# Side-chain substitutions in a minibinder against a DUF3846 domain-containing protein

The target was a DUF3846 domain-containing protein from Ruminococcus sp.: MNSEQFALLRIPSYGRMQMIPLTEKDVSERMLAGLLETDVTERMRVPAVPDSFPPDAVLCYFIDARGGERELPVNFIGTCFYHTGCPIYGDLILAICAQDSDLAAISGFTAEQYQTLADWLTEQFGSYLDRPENLS

The starting design was a 69-residue minibinder: SHRERIERLKREIEEAESEEEKLRLLLKFLGRNAFGLGKRFSKEEIEELREMLEELIEDYREERRRRRQ

Predicted starting complex, target first:
């Protein structure tokens, strides 16, 4: 039995952050596609990380690559992450990538990393992330 | 002030010639201010920015749908 708990962090287009428990550290793209209810995901780098993360860790988020054409609801937090002229649509899932590459291995967060990340996001974006209500 | 930054953004968006440029202006603002947003802007200001984004997205989508028809 693995004594460490691992999780992904989901930020929906509206509503509160959600923990997605994992049975193991390693995460497949197929798992992420299933969670996002799509055949095709896109990975993007969050341009900052919490200070306590490993210095070579790459914080990434994953979205439905077809979210724009499907007219999914805009994701305010994801759009803030991207900063480059396209909105981000639909739910996003945060994970750790071994490097900034579409081929890099993907891992979930330890419980400590998850808590650090959730606290950091709340610091960055305020209580907006903590409300369960429909904000759109 | 931070309120003045939002009001300036609104003026720039109002003067923009296309829905695509309006959206680009907001996206640039959000990216520039993303980390630390909760410290710099009130809850009400963040909600205002979110509402602006949703409105500009709907306008952009409507413009694109018209062009395809």
């Amino acid at each position: 039995m693995n004594s460490e708990q691992f999780a992904l962090l989901r930020i929906p287009s509206y509503g509160r952050m959600q923990m997605i428990p994992l049975t193991e550290k390693d995460v497949s793209e197929r798992m992420l596609a299933g969670l996002l209810e799509t055949d095709v995901t896109e990975r993007m780098r969050v341009p900052a990380v919490p200070d306590s993360f490993p210095p070579d860790a790459v914080l990434c988020y994953f979205i439905d690559a077809r979210g724009g054409e499907r007219e999914l609801p805009v994701n305010f937090i994801g759009t803030c992450f991207y900063h480059t002229g396209c909105p981000i649509y639909g739910d996003l899932i945060l994970a750790i990538c071994a490097q900034d590459s579409d081929l890099a291995a993907i891992s979930g967060f330890t419980a400590e990393q998850y808590q650090t990340l959730a606290d950091w996001l709340t610091e960055q974006f305020g209580s907006y992330l903590d409300r369960p209500e429909n904000l759109s | 002030s931070h309120r003045e930054r939002i009001e300036r953004l609104k003026r720039e968006i109002e003067e923009a010639e296309s829905e695509e440029e309006k959206l680009r202006l907001l996206l640039k603002f959000l990216g520039r201010n993303a980390f630390g947003l909760g410290k710099r802007f009130s809850k009400e200001e963040i909600e205002e920015l979110r509402e602006m984004l949703e409105e500009l997205i709907e306008d952009y989508r409507e413009e694109r749908r018209r062009r395809r028809q």

The binder's second and third helices covered a largely nonpolar target surface comprising Val74, Phe76, Thr79, Cys80, Pro87 and Tyr89. The loop between them reached the target helix bearing Trp120, Gln124 and Phe125. All structures were modelled, and computation alone decided whether binding rose, fell or held steady.

Each round altered the template, meaning the best design so far. Substituted positions always belong to the binder, and the residues they contact to the target.

## Round 1: L27A and K43D

Leu27, in the second helix, lay against the target's Gly85, Cys86 and Pro87, while Lys43, in the third, grazed Ser127. The pair was predicted to strengthen binding and was carried forward. Ala27 kept the same partners, Asp43 formed a hydrogen bond to Ser127, and the binder's Arg40 gained one to the Glu123 backbone. Carboxylates readily accept hydrogen bonds from hydroxyls, but neither substitution could be credited alone.

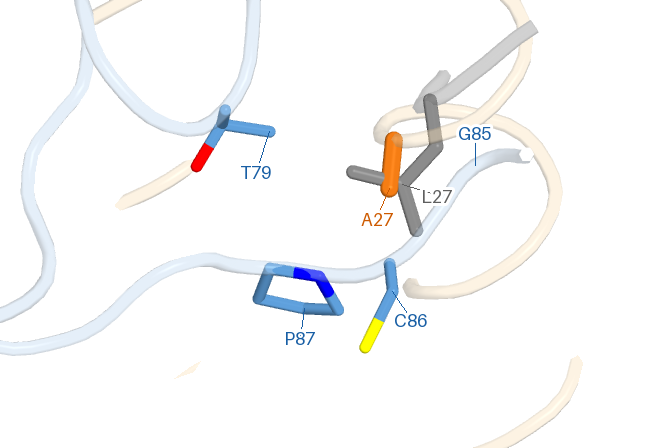
L27A beside Thr79, Gly85, Cys86 and Pro87, with the old side chain gray, the new one orange and target residues blue. Each close-up shows one of several predicted models, with close polar atoms joined by dashes; the text counts only contacts that most of the models share.

## Round 2: L49K and L53G

Both third-helix leucines rested on Phe76, and Leu53 also met Val74 and Thr79. Predicted affinity was far lower, and no reliable pose emerged. Lysine probably brought charge too near the aromatic ring, while glycine removed packing and may have loosened the helix.

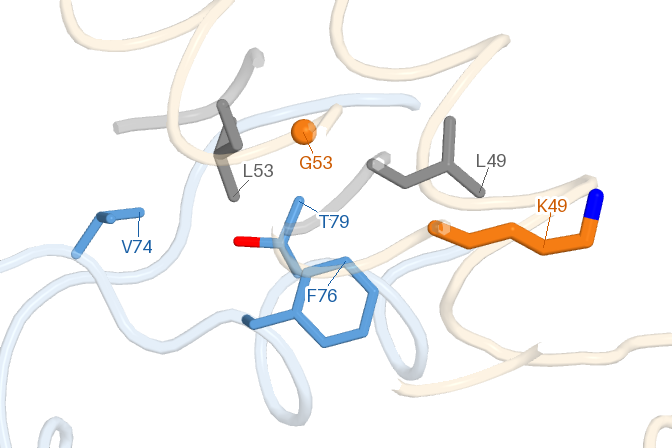
L53G and L49K, overlaid on the template's pose, with Val74, Phe76 and Thr79.

## Round 3: F35A and E54M

The loop residue Phe35 sat among Phe81, Trp120, Gln124 and Phe125; Glu54, in the third helix, only brushed Tyr14 and Val74. The variant was inferior by the score. Ala35 scarcely reached Gln124 and Met54 remained peripheral, so the emptied aromatic pocket was the likelier cause.

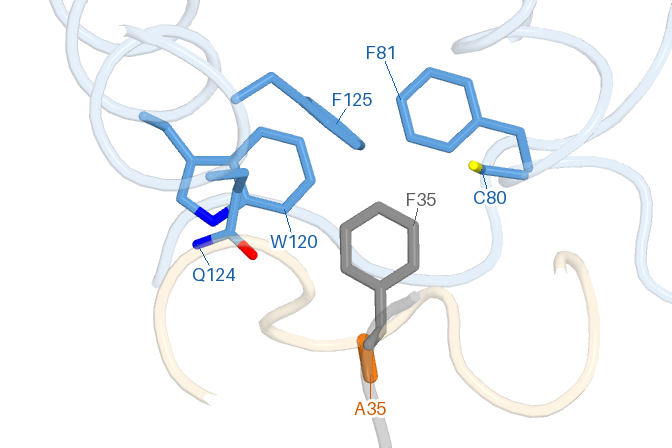
F35A with Cys80, Phe81, Trp120, Gln124 and Phe125.

## Round 4: L53E and E54L

This round exchanged the side chains of Leu53, which covered Val74, Phe76 and Thr79, and the peripheral Glu54. Predicted binding was essentially unchanged, and the template was retained. Glu53 kept all of leucine's partners and added a hydrogen bond to Thr79, which may have offset the cost of placing a charge there. Leu54 made only glancing contact.

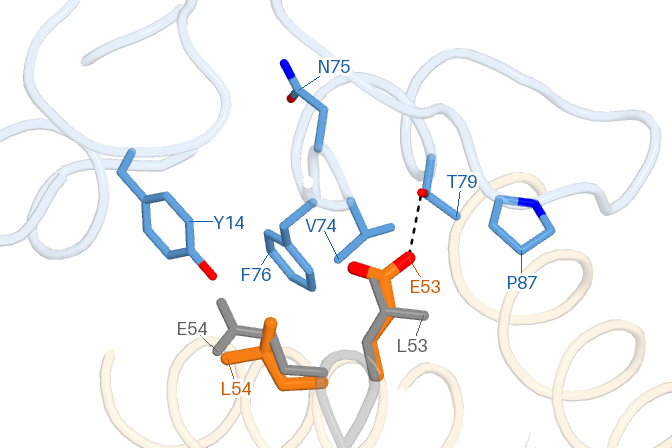
L53E and E54L with Tyr14, Val74, Asn75, Phe76, Thr79 and Pro87.

## Round 5: G38A and R50A

Gly38, in the loop, had no persistent contact in the template, whereas Arg50, in the third helix, leaned on Phe76 and Tyr128. The substitutions were predicted to stabilize the complex, and both entered the template. Ala50 still reached both rings, suggesting that arginine's long, charged side chain was dispensable. Ala38 made no lasting contact but may have stiffened the loop, and the binder's Phe35 regained an earlier contact with Val46.

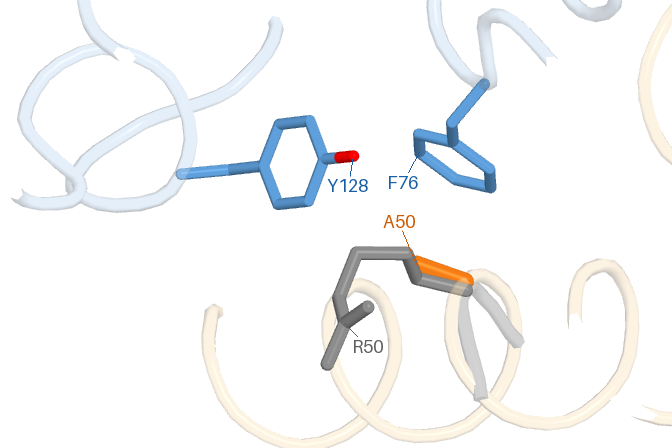
R50A against Phe76 and Tyr128.

## Round 6: R40H and A50L

The loop residue Arg40 hydrogen-bonded to the Glu123 backbone and lay along Glu123 and Gln124; Ala50 faced Phe76 and Tyr128. This combination was predicted to weaken binding. His40 had no stable partner, and Leu50 reached only the rings that alanine already touched. Histidine was probably too short to replace arginine, although leucine's bulk may also have contributed.

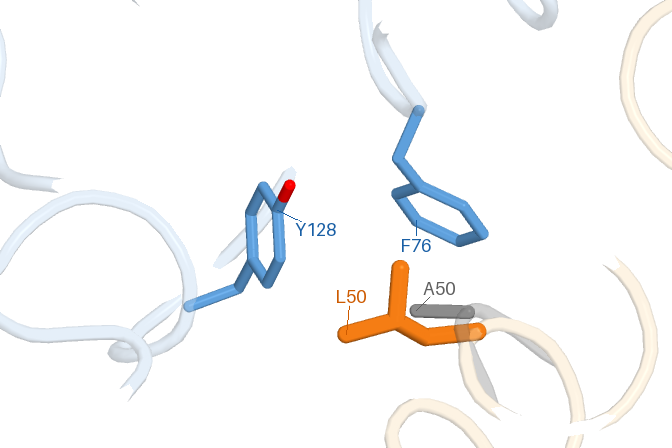
A50L against Phe76 and Tyr128.

## Round 7: G31L, D43T and I57M

Gly31, in the second helix, skimmed Thr79, Cys80, Tyr82 and His83. Asp43 bonded to Ser127, and Ile57, in the third helix, covered Val74, Pro87 and Tyr89. Together the changes were predicted to impair binding severely. Thr43 preserved the hydrogen bond, Met57 lost Val74, and Leu31 pressed on Tyr82 and His83. Leucine may have crowded a close approach between the chains, since the binder's Leu30 and Phe35 also lost contacts.

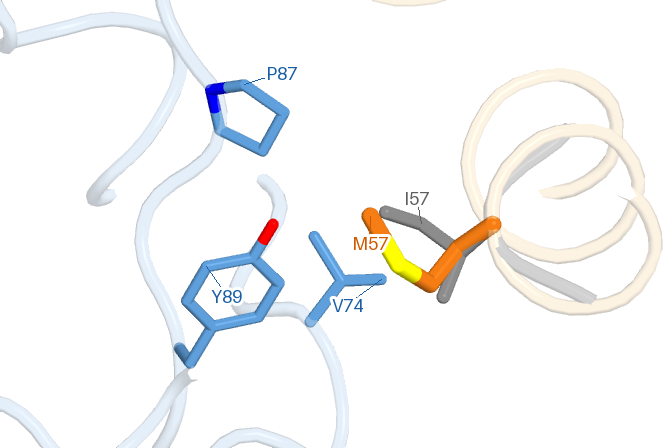
I57M with Val74, Pro87 and Tyr89.

## Round 8: F35Y, E47L and L53E

Phe35 occupied the pocket formed by Val46, Pro47, Cys80, Phe81, Trp120, Gln124 and Phe125. In the third helix, Glu47 grazed Arg131 and Leu53 met Val74, Phe76 and Thr79. The variant was far inferior by the score and could not be placed with confidence. Because L53E had been tolerated in round 4, suspicion fell on a tyrosine hydroxyl in a mostly nonpolar pocket, or on the loss of a negative charge near Arg131.

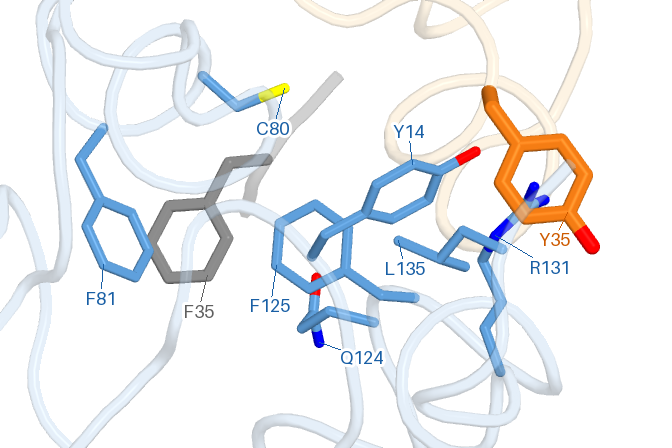
F35Y, overlaid on the template's pose, with Tyr14, Cys80, Phe81, Gln124, Phe125, Arg131 and Leu135.

## Round 9: L30F, F35L and R61Y

Leu30, in the second helix, touched Phe76, Thr79 and Cys80, and Phe35 filled its pocket. Arg61, in the third helix, hydrogen-bonded to the Glu71 and Leu72 backbone and rested on Tyr89. A large drop in affinity was predicted. The binder shifted: Phe30 lost Thr79, Leu35 retained only Gln124, and Tyr61 found no steady partner. Tyrosine could hardly mimic arginine's multiple hydrogen-bond donors, but with several anchors disturbed the loss could not be apportioned.

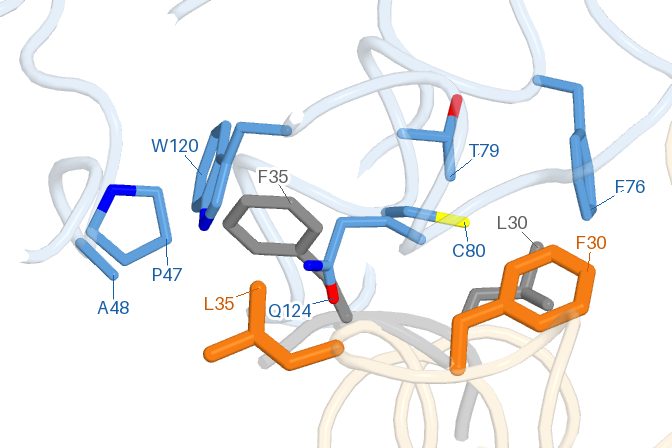
F35L and L30F with Pro47, Ala48, Phe76, Thr79, Cys80, Trp120 and Gln124.

## Round 10: A27F, R40G and L49F

Ala27 sat against Gly85 and Cys86, Arg40 engaged Glu123 and Gln124, and Leu49 touched Phe76. These substitutions were predicted to destabilize the complex greatly. Phe27 additionally reached Thr79 and Pro87, and Phe49 stayed on Phe76, but Gly40 lost arginine's interactions. The binder's Leu23 and Leu30 also lost contacts, suggesting that added aromatic bulk had wedged the second helix away.

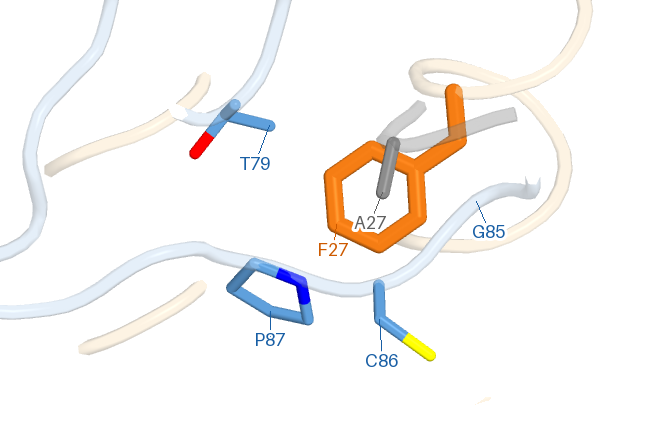
A27F with Thr79, Gly85, Cys86 and Pro87.

## Round 11: G31A, F35I and I57M

Gly31 lay lightly against Thr79, Cys80, Tyr82 and His83; Phe35 held the Trp120 pocket; and Ile57 covered Val74, Pro87 and Tyr89. The variant was about equal by the score and was not adopted. Ala31 remained in light contact, Met57 kept isoleucine's partners, and Ile35 reached Pro47, Ala48 and Trp120. The binder's Leu37 settled onto Phe76 and Phe125 and bonded to the Gln124 backbone, perhaps compensating for the less completely filled pocket.

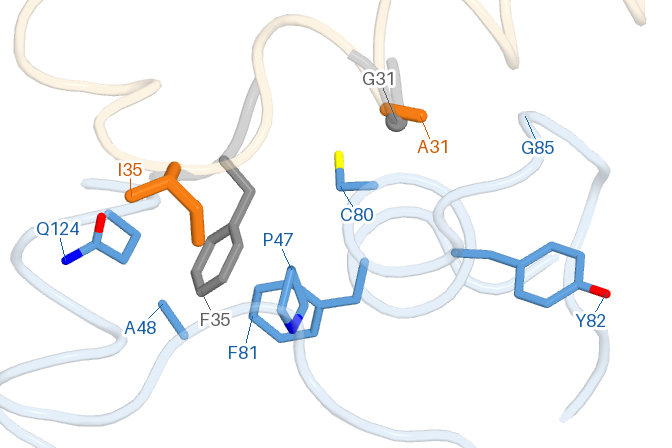
F35I and G31A with Pro47, Ala48, Cys80, Phe81, Tyr82, Gly85 and Gln124.

## Round 12: L30V and A50P

Leu30 contacted Phe76, Thr79 and Cys80, and Ala50 contacted Phe76 and Tyr128. Binding was predicted to weaken sharply. Both new residues kept these partners, so their own contacts did not explain the result. Proline cannot donate a helical hydrogen bond and may have distorted the third helix, where the binder's Ile46 left Phe76 and Phe125. Valine also suits helices less well than leucine.

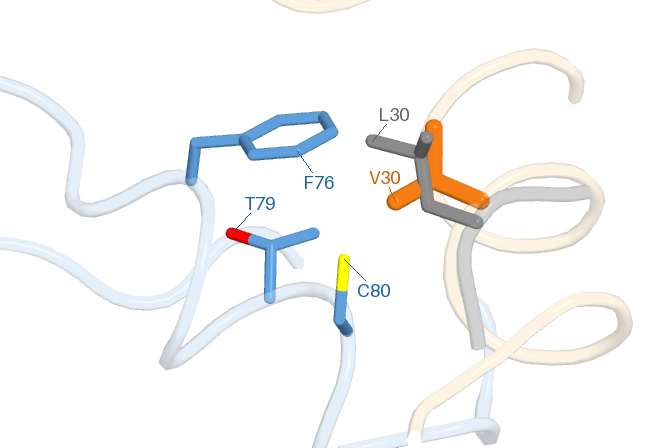
L30V with Phe76, Thr79 and Cys80.

## Round 13: H2A, G31A and L37M

His2, in the first helix, had no regular contact with the target. Gly31 skimmed the surface around Tyr82, and the loop residue Leu37 barely reached Gln124. Predicted affinity was higher, and this variant became the template. Met37 lay on Phe76 and Phe125, and both it and the binder's Ala38 formed backbone hydrogen bonds with Gln124. Flexible methionine may have helped seat the loop between the rings. Ala2 stayed clear of the target and Ala31 touched it only lightly, but either could have steadied its helix.

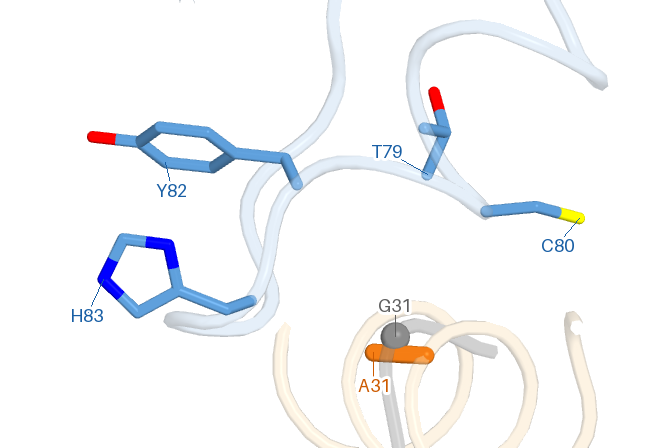
G31A with Thr79, Cys80, Tyr82 and His83.

## Round 14: F35W and I46L

Phe35 now contacted Val46, Pro47, Ala48, Phe81 and Trp120, while Ile46, in the third helix, rested on Phe76 and Tyr128. The pair was predicted to impair binding considerably. Trp35 kept the pocket contacts and added Gln124, whereas Leu46 only brushed the aromatic rings. Isoleucine's branching may have fitted better, or the larger indole may have strained the loop.

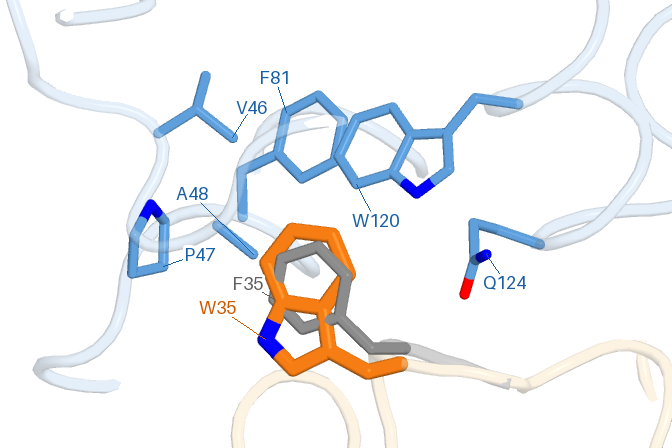
F35W with Val46, Pro47, Ala48, Phe81, Trp120 and Gln124.

## Round 15: A31L and I57F

Ala31 grazed Cys80, Tyr82 and His83, and Ile57 lay across Val74, Pro87 and Tyr89. Predicted affinity fell steeply. Leu31 pressed against Phe81, Tyr82 and His83, Phe57 lost Pro87, and the binder's Arg61 left Tyr89. As in round 7, leucine at position 31 accompanied a large predicted loss, which suggested limited room, although position 57 had changed both times.

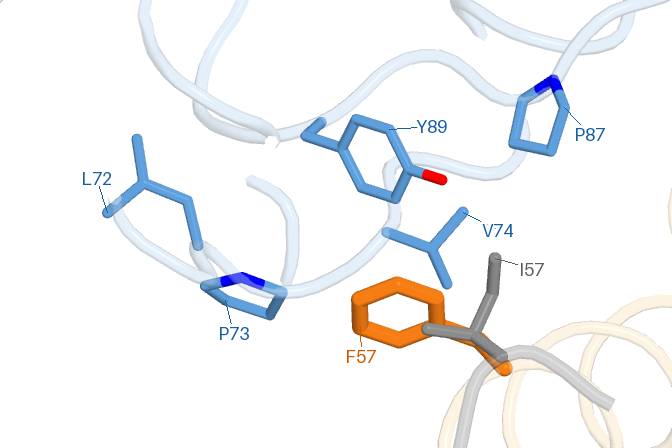
I57F with Leu72, Pro73, Val74, Pro87 and Tyr89.

## Round 16: L23Q, M37E and L49W

Leu23, in the second helix, touched Pro87. Met37 bridged Phe76 and Phe125 while bonding to the Gln124 backbone, and Leu49 rested on Phe76. By the score the variant was much inferior, and it yielded no credible binding mode. Polar groups had replaced two nonpolar contacts, with a charge between aromatic rings probably the more costly; tryptophan may also have crowded Phe76.

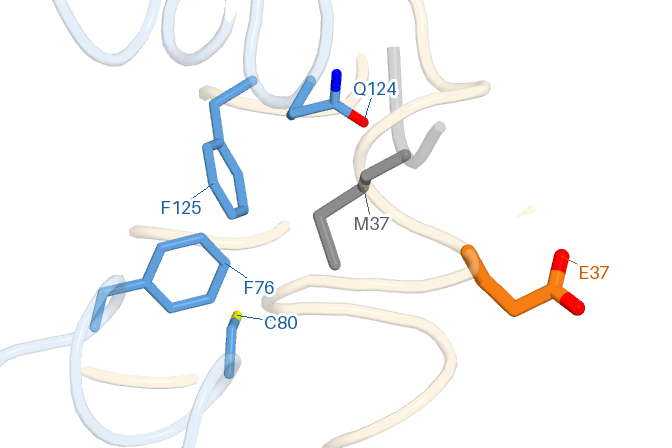
M37E, overlaid on the template's pose, with Phe76, Cys80, Gln124 and Phe125.

## Round 17: L23V and E54N

Leu23 contacted Pro87, and Glu54 lay at the fringe of Val74. These substitutions were predicted to leave binding much as it was, so the template stood. Val23 still met Pro87 and Asn54 remained marginal, suggesting that a smaller hydrophobic residue sufficed at 23 and that charge mattered little at 54.

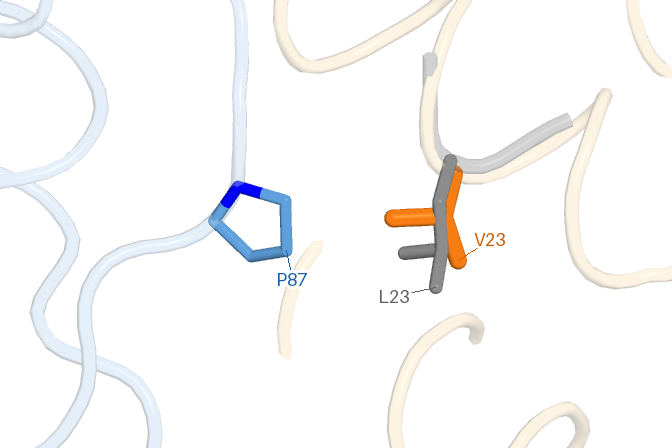
L23V beside Pro87.

## The resulting design and the target's preferences

The best design came from round 13: SARERIERLKREIEEAESEEEKLRLLAKFLARNAFGMAKRFSDEEIEELAEMLEELIEDYREERRRRRQ

It carried H2A, L27A, G31A, L37M, G38A, K43D and R50A. Its interface was modelled with confidence, and its predicted affinity was far higher than that of the starting design.

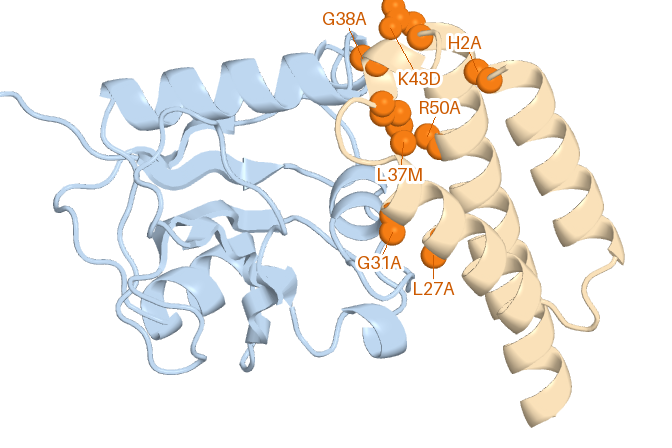
The final complex, with the target pale blue, the binder pale orange and side chains differing from the start as orange spheres.

Because substitutions were always combined, preferences at single positions remained inferences. The predictions favored a nonpolar cover for the target's Phe76, supplied by the binder's Leu30, Met37, Ile46, Leu49, Ala50 and Leu53, with glutamate tolerated at 53 alongside E54L. They favored Phe35 in the pocket by Phe81 and Trp120, where only isoleucine appeared in an equally rated variant. Around Pro87, leucine or valine suited position 23, and isoleucine or methionine position 57. Alanine served well at 27, 31 and 50.

The favored polar contacts lay around this core: the binder's backbone at 36 to 38 with Gln124, Asp43 with Ser127, Arg61 with the Glu71 and Leu72 backbone, and Arg65 in a salt bridge with Glu71. Arg40 appeared worth keeping, although it made no steady contact in the final model, while position 54 seemed permissive. The predictions argued against bulk at 27 and 31, aromatic replacements at 30, 49, 57 and 61, charge at 37 or 49, and proline or glycine in the contact face of the third helix.